# Mutating a nanobody against a Neisseria PepSY domain-containing protein

The target is a PepSY domain-containing protein from Neisseria, possibly just one domain of it.

Target sequence: MKKLFAAATAALTLFAFTAPASAAQYITSKQAVAAAKAKVKGRVTDVDFDRDSRRPHYDVDIVSRGKKHELKVDARTGKVYSNRIDYDD

Starting nanobody, numbered sequentially rather than by an antibody scheme: QVQLVESGGGVVQPGRSLRLSCAASGFVLEYGIMGWYRQAPGKQRELVASINLSRGTINYADSVKGRFTISRDNSKNTMYLQMNSLKPEDTAVYYCAKLRIRYGRPEIYWGQGTQVTVSS

In silico complex, binder last:
């Protein structure tokens, strides 16, 4: 039984909820940023919490090598599940 | 979701000061672009002050430079506008705003506004 969720999330942030996800228990914005920065090296330019969507998540924007990465981080698990590049020409 | 609630408006005499507060939720005041806008009766909403929260870059409208100061307290997730040397032409509804650009489209999240009236 591998509890990789605790190792990845807890090692990068101030603290983590290790309990299973529930409607009352969300990761912090700092944990979401840490998860996003593990996926994309760059400067974080925006962090928003979308609590009321069908899948509660943090929207984290990272500028890397002149491109803006628009990441979604699951607010319950800390999993990065979307990484869209928004190149503004 | 982003929510912004302004407070601190009121009626004051010319030359006096007010401090507006913008309580934010749904994001943190370490990232993003926020600003203060105002709208006087019969006029278009105009930018008063803006801040890039991650870079600390601040811009002011020429009409308020030297009199208004934007600031923030991240521990309270609150942005402020200190308004000194108020003039009758500063009378307006003041709005807190957060700017977000995703997929090349600008989105602006507005508060409900707080009235500032400068009159004798």
């Amino acid at each position: 039984m591998k509890k990789l969720f605790a190792a990845a999330t807890a090692a990068l942030t101030l603290f983590a909820f290790t309990a299973p996800a529930s409607a009352a228990q969300y990761i912090t914005s700092k944990q979401a940023v840490a998860a996003a920065k593990a996926k994309v090296k760059g400067r974080v330019t925006d962090v928003d919490f979308d609590r009321d969507s069908r899948r509660p998540h943090y929207d984290v924007d990272i500028v890397s090598r002149g491109k803006k990465h628009e990441l979604k981080v699951d607010a319950r698990t800390g999993k990065v599940y979307s990484n869209r590049i928004d190149y503004d020409d | 979701q982003v929510q912004l609630v302004e407070s601190g408006g009121g009626v004051v005499q010319p030359g006096r000061s007010l401090r507006l507060s913008c309580a934010a939720s749904g994001f943190v005041l370490e990232y993003g672009i926020m600003g203060w806008y105002r709208q006087a009766p019969g006029k278009q909403r105009e930018l008063v002050a803006s801040i890039n929260l991650s870079r600390g870059t601040i811009n002011y409208a020429d009409s308020v430079k030297g009199r208004f100061t934007i600031s923030r307290d991240n521990s309270k997730n609150t942005m402020y506008l200190q308004m000194n040397s108020l003039k009758p032409e500063d009378t307006a509804v003041y709005y807190c705003a957060k700017l977000r650009i995703r997929y090349g489209r600008p989105e602006i999240y507005w508060g409900q506004g707080t009235q500032v009236t400068v009159s004798s």

All structures and binding outcomes here are computed, not measured.

## Candidate 1: Arg55 to Asp

The Arg55 to Asp variant is built from the starting nanobody, our first baseline, and is predicted to bind neither more nor less strongly. This reverses a charge in CDR2, but neither version has a reliable placement on the target, so there are no contacts to interpret. Arg55 stays.

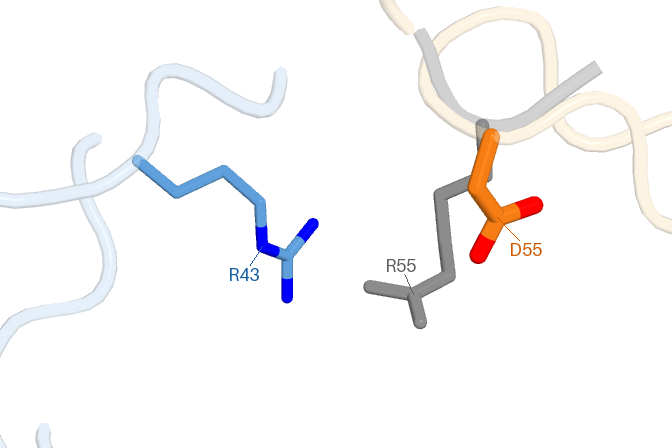
Arg55 to Asp, with the old side chain in gray, the new one in orange and target Arg43 in blue. The close-ups each come from a single predicted structure, whose polar contacts are dashed; the text follows the consensus of the predictions, so the two can differ.

## Candidate 2: Tyr31 to Lys

The model says Tyr31 to Lys weakens the interface. CDR1 trades an aromatic ring for a flexible, positive side chain, but with both poses uncertain, the contacts cannot explain the loss. Tyr31 stays.

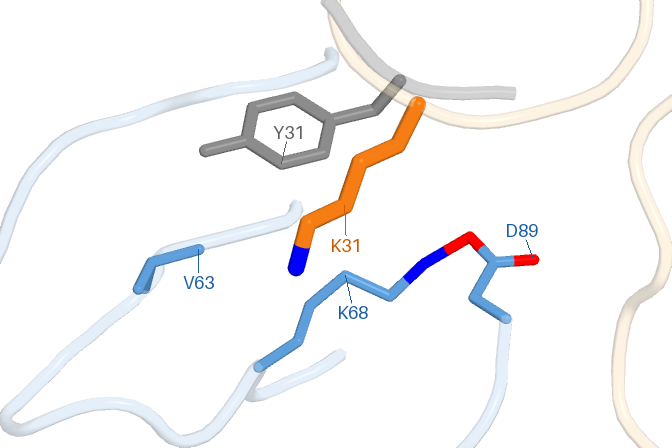
Tyr31 to Lys, with the old binder laid onto the new pose near target Val63, Lys68 and Asp89.

## Candidate 3: Tyr103 to Ser

With Tyr103 to Ser in CDR3, the nanobody likely ranks alongside the baseline. It docks no more convincingly with the small hydroxyl side chain than with the ring, and the baseline is unchanged.

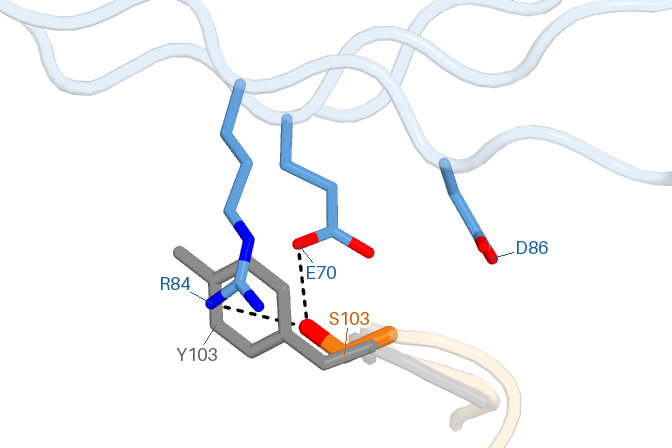
Tyr103 to Ser, with target Glu70, Arg84 and Asp86.

## Candidate 4: Leu53 to Phe

Changing Leu53 to Phe in CDR2 gives a stronger predicted binder. Phe53 makes no consistent contact with the target, so direct packing does not explain the gain. The nanobody does now settle into a defined pose, perhaps because the larger ring helps organize its own loops. Phe53 joins the baseline.

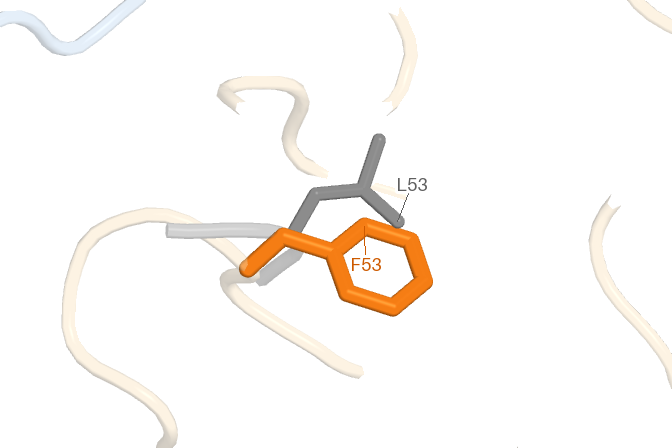
Leu53 to Phe, with no target residue close enough to draw.

## Candidate 5: Val28 to Tyr

Val28 to Tyr weakens the modelled interface. In CDR1, Val28 rests against target Val47 and shares a backbone hydrogen bond with it. Tyrosine keeps both interactions and also reaches target Ser29 and Tyr58, while binder Tyr31 picks up target Val33. The added contact does not pay, possibly because the bulky ring fits awkwardly beside the paired backbones. Val28 stays.

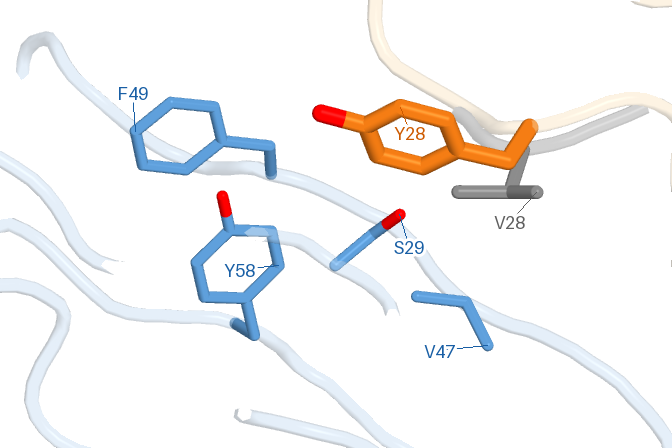
Val28 to Tyr, with target Ser29, Val47, Phe49 and Tyr58.

## Candidate 6: Gly26 to Ile

With Gly26 to Ile, predicted binding falls below the baseline. Gly26, in CDR1, pairs its backbone with that of target Phe49. Isoleucine lies against Phe49 instead, and binder Gln1 takes over the hydrogen bond.

The rearrangement spreads. Binder Val28 loses its backbone bond to target Val47, and binder Ser54 and Arg55 lose their hydrogen bond and packing, respectively, with target Arg43. New contacts from binder Tyr31 and Gly32 to target Val33 and Thr45 do not make up for this. A side chain here probably disturbs a loop shape that suits glycine, so Gly26 stays.

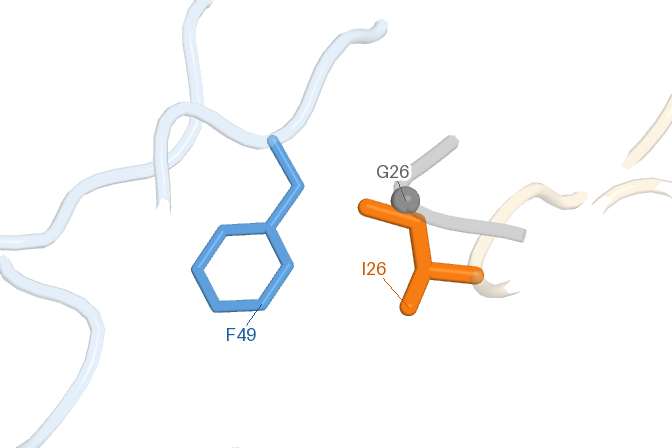
Gly26 to Ile, with the old binder laid onto the new pose beside target Phe49.

## Candidate 7: Tyr31 to Val

Built from the baseline, the Tyr31 to Val variant is predicted to be far weaker. Tyr31 lies across target Val44, Asp46 and Val47, whereas the valine version has no dependable pose at all. Valine is hydrophobic but presumably too short to cover this stretch of strand. The mutation is dropped.

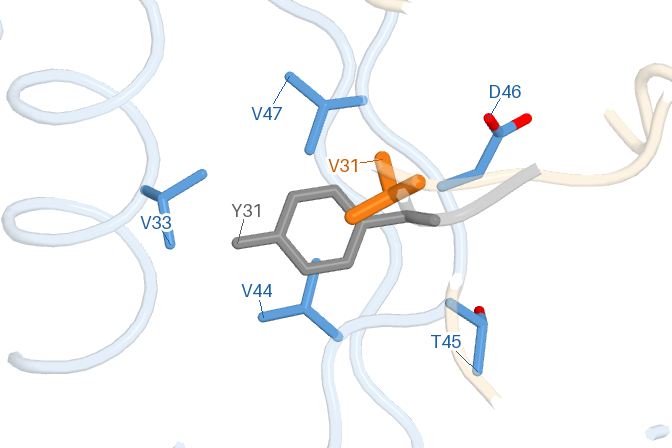
Tyr31 to Val, with target Val33 and Val44 through Val47.

## Candidate 8: Tyr103 to Ser

The model says Tyr103 to Ser, now made alongside Phe53, strengthens the interface. Tyrosine leans on target Glu70 and Arg84, with a hydrogen bond from its backbone to Glu70. Serine keeps that bond, adds one from its backbone to target Asp86, and uses its hydroxyl to bond with Glu70 and Arg84.

A small polar residue seems to suit this charged patch better than a ring. The same mutation was neutral in candidate 3, which suggests it helps only once the nanobody has a settled pose. Ser103 is carried forward.

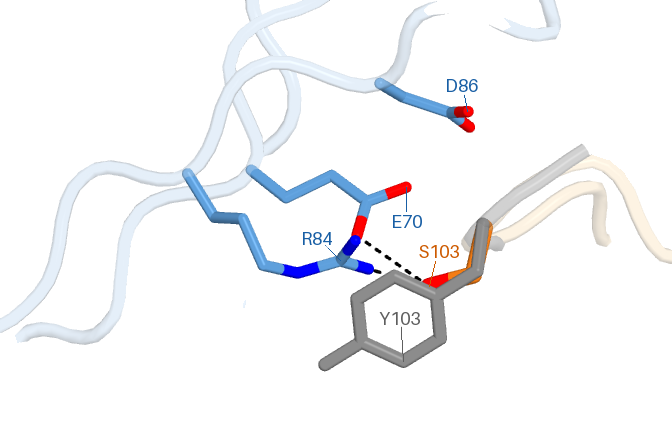
Tyr103 to Ser, beside target Glu70, Arg84 and Asp86.

## Candidate 9: Arg55 to Asp

With Arg55 to Asp on this new baseline, the nanobody is expected to bind less well. Arg55 packs against target Arg43 despite their shared positive charge. Aspartate offers the opposite charge but only grazes Arg43, so it is probably too short to replace the lost packing. Arg55 remains.

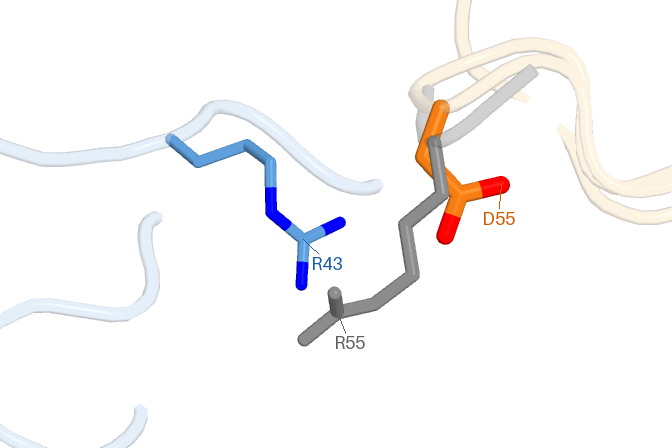
Arg55 to Asp, beside target Arg43.

## Candidate 10: Arg100 to Gly

The Arg100 to Gly variant is a weaker predicted binder than the baseline. Arg100, in CDR3, rests on target Asp48 and forms salt bridges with it and target Asp59, while glycine makes no lasting contact.

Binder Arg102 switches to bridging target Asp46 and Asp48. That takes it away from the like charge of target Lys72, but costs its bridge to Asp59 and its packing against Glu70. One arginine apparently cannot do the work of two on this acidic surface, and Arg100 is retained.

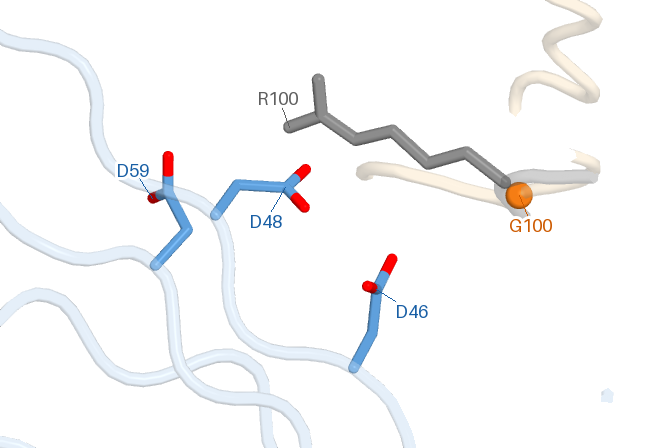
Arg100 to Gly, with target Asp46, Asp48 and Asp59.

## Candidate 11: Arg55 to Glu

Arg55 to Glu leaves the predicted strength of the interface about the same. Glutamate keeps the packing against target Arg43 and replaces the repulsion with a salt bridge. Taken with the shorter aspartate, this suggests that reach matters more than charge here. The baseline keeps Arg55.

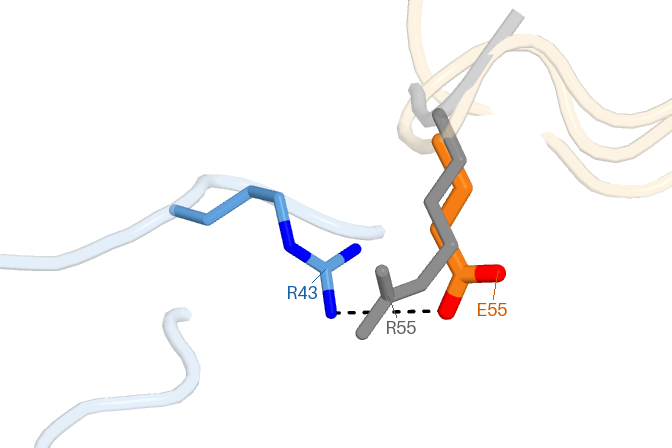
Arg55 to Glu, beside target Arg43.

## Candidate 12: Gly26 to Met

With Gly26 to Met, the nanobody likely ranks below the baseline. Unlike isoleucine, methionine preserves the backbone bond to target Phe49. However, binder Ser54 loses its hydrogen bond to target Arg43, and binder Lys98 its salt bridge to target Asp48. Even an unbranched side chain seems to shift how the nanobody sits, so Gly26 stays.

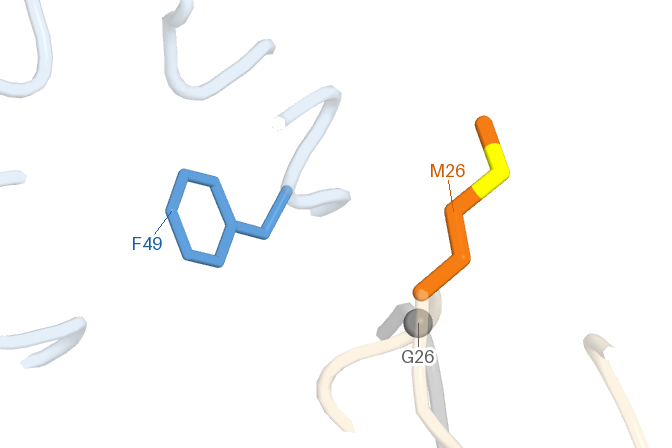
Gly26 to Met, beside target Phe49.

## Candidate 13: Gly32 to Ser

Replacing Gly32 with Ser in CDR1 yields a stronger binder in the prediction. Glycine has no regular target contact, and serine only brushes target Asp46, which hardly explains the gain. It may instead stiffen the loop next to binder Tyr31. Ser32 enters the baseline.

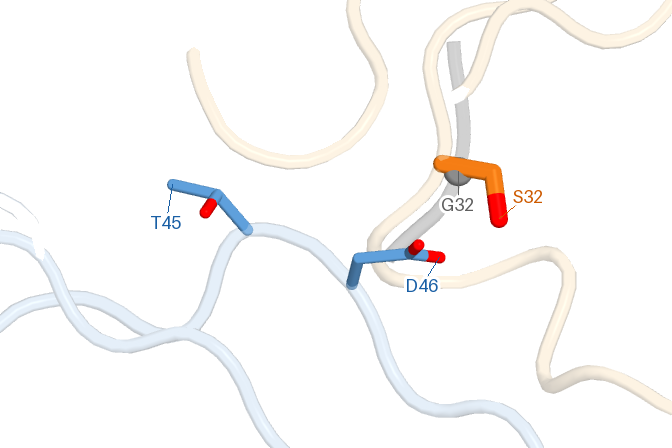
Gly32 to Ser, with target Thr45 and Asp46.

## Candidate 14: Ser54 to Arg

The model says Ser54 to Arg greatly weakens the interface. Ser54, in CDR2, hydrogen-bonds to target Arg43 and to the backbone of target Val44. Arginine loses both bonds and simply lies against Arg43, a contact that binder Arg55 gives up. Binder Tyr31 gains packing with target Asp46, but a long, positive side chain appears to be a poor substitute for a closely fitted hydroxyl. Ser54 stays.

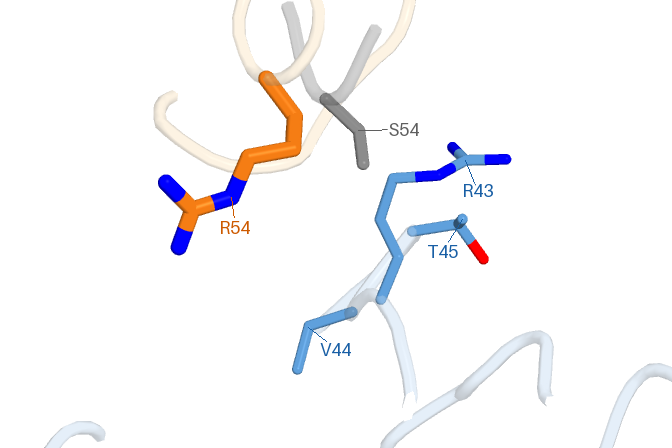
Ser54 to Arg, with target Arg43, Val44 and Thr45.

## Candidate 15: Val28 to Thr

With Val28 to Thr, predicted binding ranks below the baseline. Threonine has nearly valine's shape and keeps both the backbone bond and the packing with target Val47, although binder Ser103 loses a hydrogen bond to target Glu70. Putting a hydroxyl in place of a methyl probably makes a poorer partner for the nonpolar Val47. The mutation is not kept.

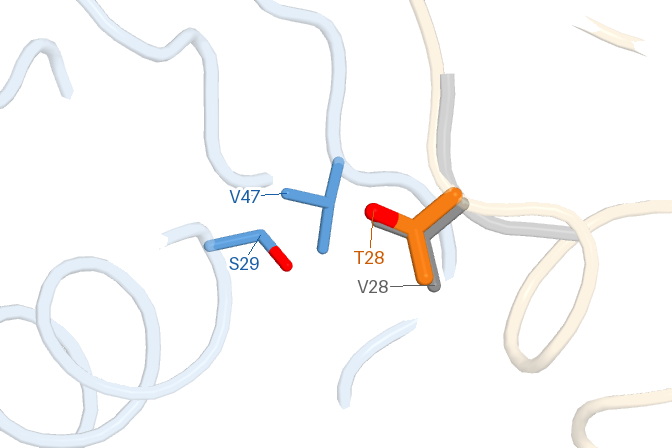
Val28 to Thr, with target Ser29 and Val47.

## Candidate 16: Val28 to Tyr

The Val28 to Tyr variant, rebuilt with Ser32 and Ser103 present, is predicted to bind far more weakly. Tyrosine again holds on to target Val47 and adds target Ser29 and Tyr58, while binder Tyr31 gains target Asp46.

This time binder Arg102 loses its packing against target Asp59 and Glu70, and binder Ser103 loses a hydrogen bond to Glu70. Making room for the ring in CDR1 may pull CDR3 out of position. Val28 stays.

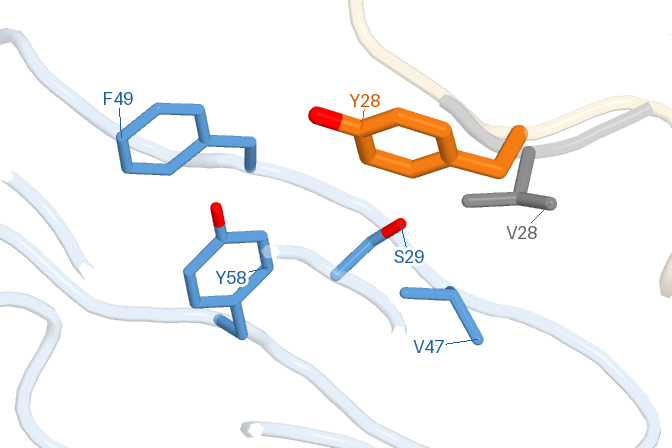
Val28 to Tyr, among target Ser29, Val47, Phe49 and Tyr58.

## Candidate 17: Tyr31 to His

Tyr31 to His sharply weakens the modelled interface. Histidine touches target Val44 and Val47 just as tyrosine does, so the contacts alone do not account for the drop. Since lysine and valine also lost ground, the site probably favors a large, mostly nonpolar ring. Tyr31 is retained.

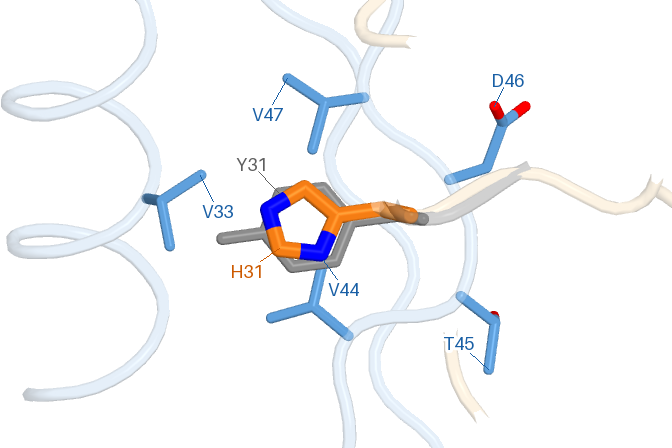
Tyr31 to His, with target Val33 and Val44 through Val47.

## The final design and what the predictions favor

The best design is candidate 13, which carries Leu53 to Phe, Tyr103 to Ser and Gly32 to Ser. It is predicted to bind far better than the starting nanobody, though confidence in its modelled interface is only moderate.

Final sequence: QVQLVESGGGVVQPGRSLRLSCAASGFVLEYSIMGWYRQAPGKQRELVASINFSRGTINYADSVKGRFTISRDNSKNTMYLQMNSLKPEDTAVYYCAKLRIRSGRPEIYWGQGTQVTVSS

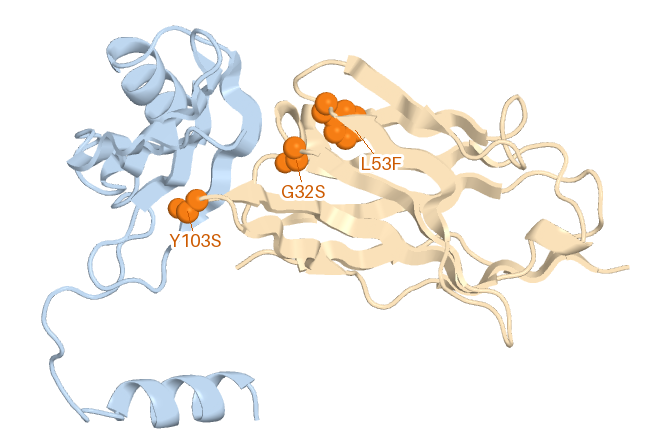
The final complex, with the target in pale blue, the binder in pale orange and the side chains changed from the start as orange spheres.

The predictions favor a CDR1 that runs along the target's strand, with binder Gly26 and Val28 bonding backbone to backbone with target Phe49 and Val47, and binder Phe27 resting on target Asp48. Position 26 does best without a side chain, 28 with a compact nonpolar one, and 31 with a large aromatic ring over target Val44 and Val47.

In CDR2, they favor a small hydrogen-bonding residue at 54 and one at 55 long enough to reach target Arg43, of either charge. Binder Phe53 and Ser32 help with little or no direct contact, possibly by shaping their loops.

In CDR3, they favor positive side chains against the acidic strands: binder Lys98, Arg100 and Arg102 together bridge target Asp46, Asp48, Asp59, Asp61 and Glu70. A small polar residue at 103 adds hydrogen bonds to target Glu70, Arg84 and Asp86.

They argue against bulk at binder positions 26, 28 and 54, polarity at 28, a smaller or charged residue at 31, a short one at 55, and removing Arg100.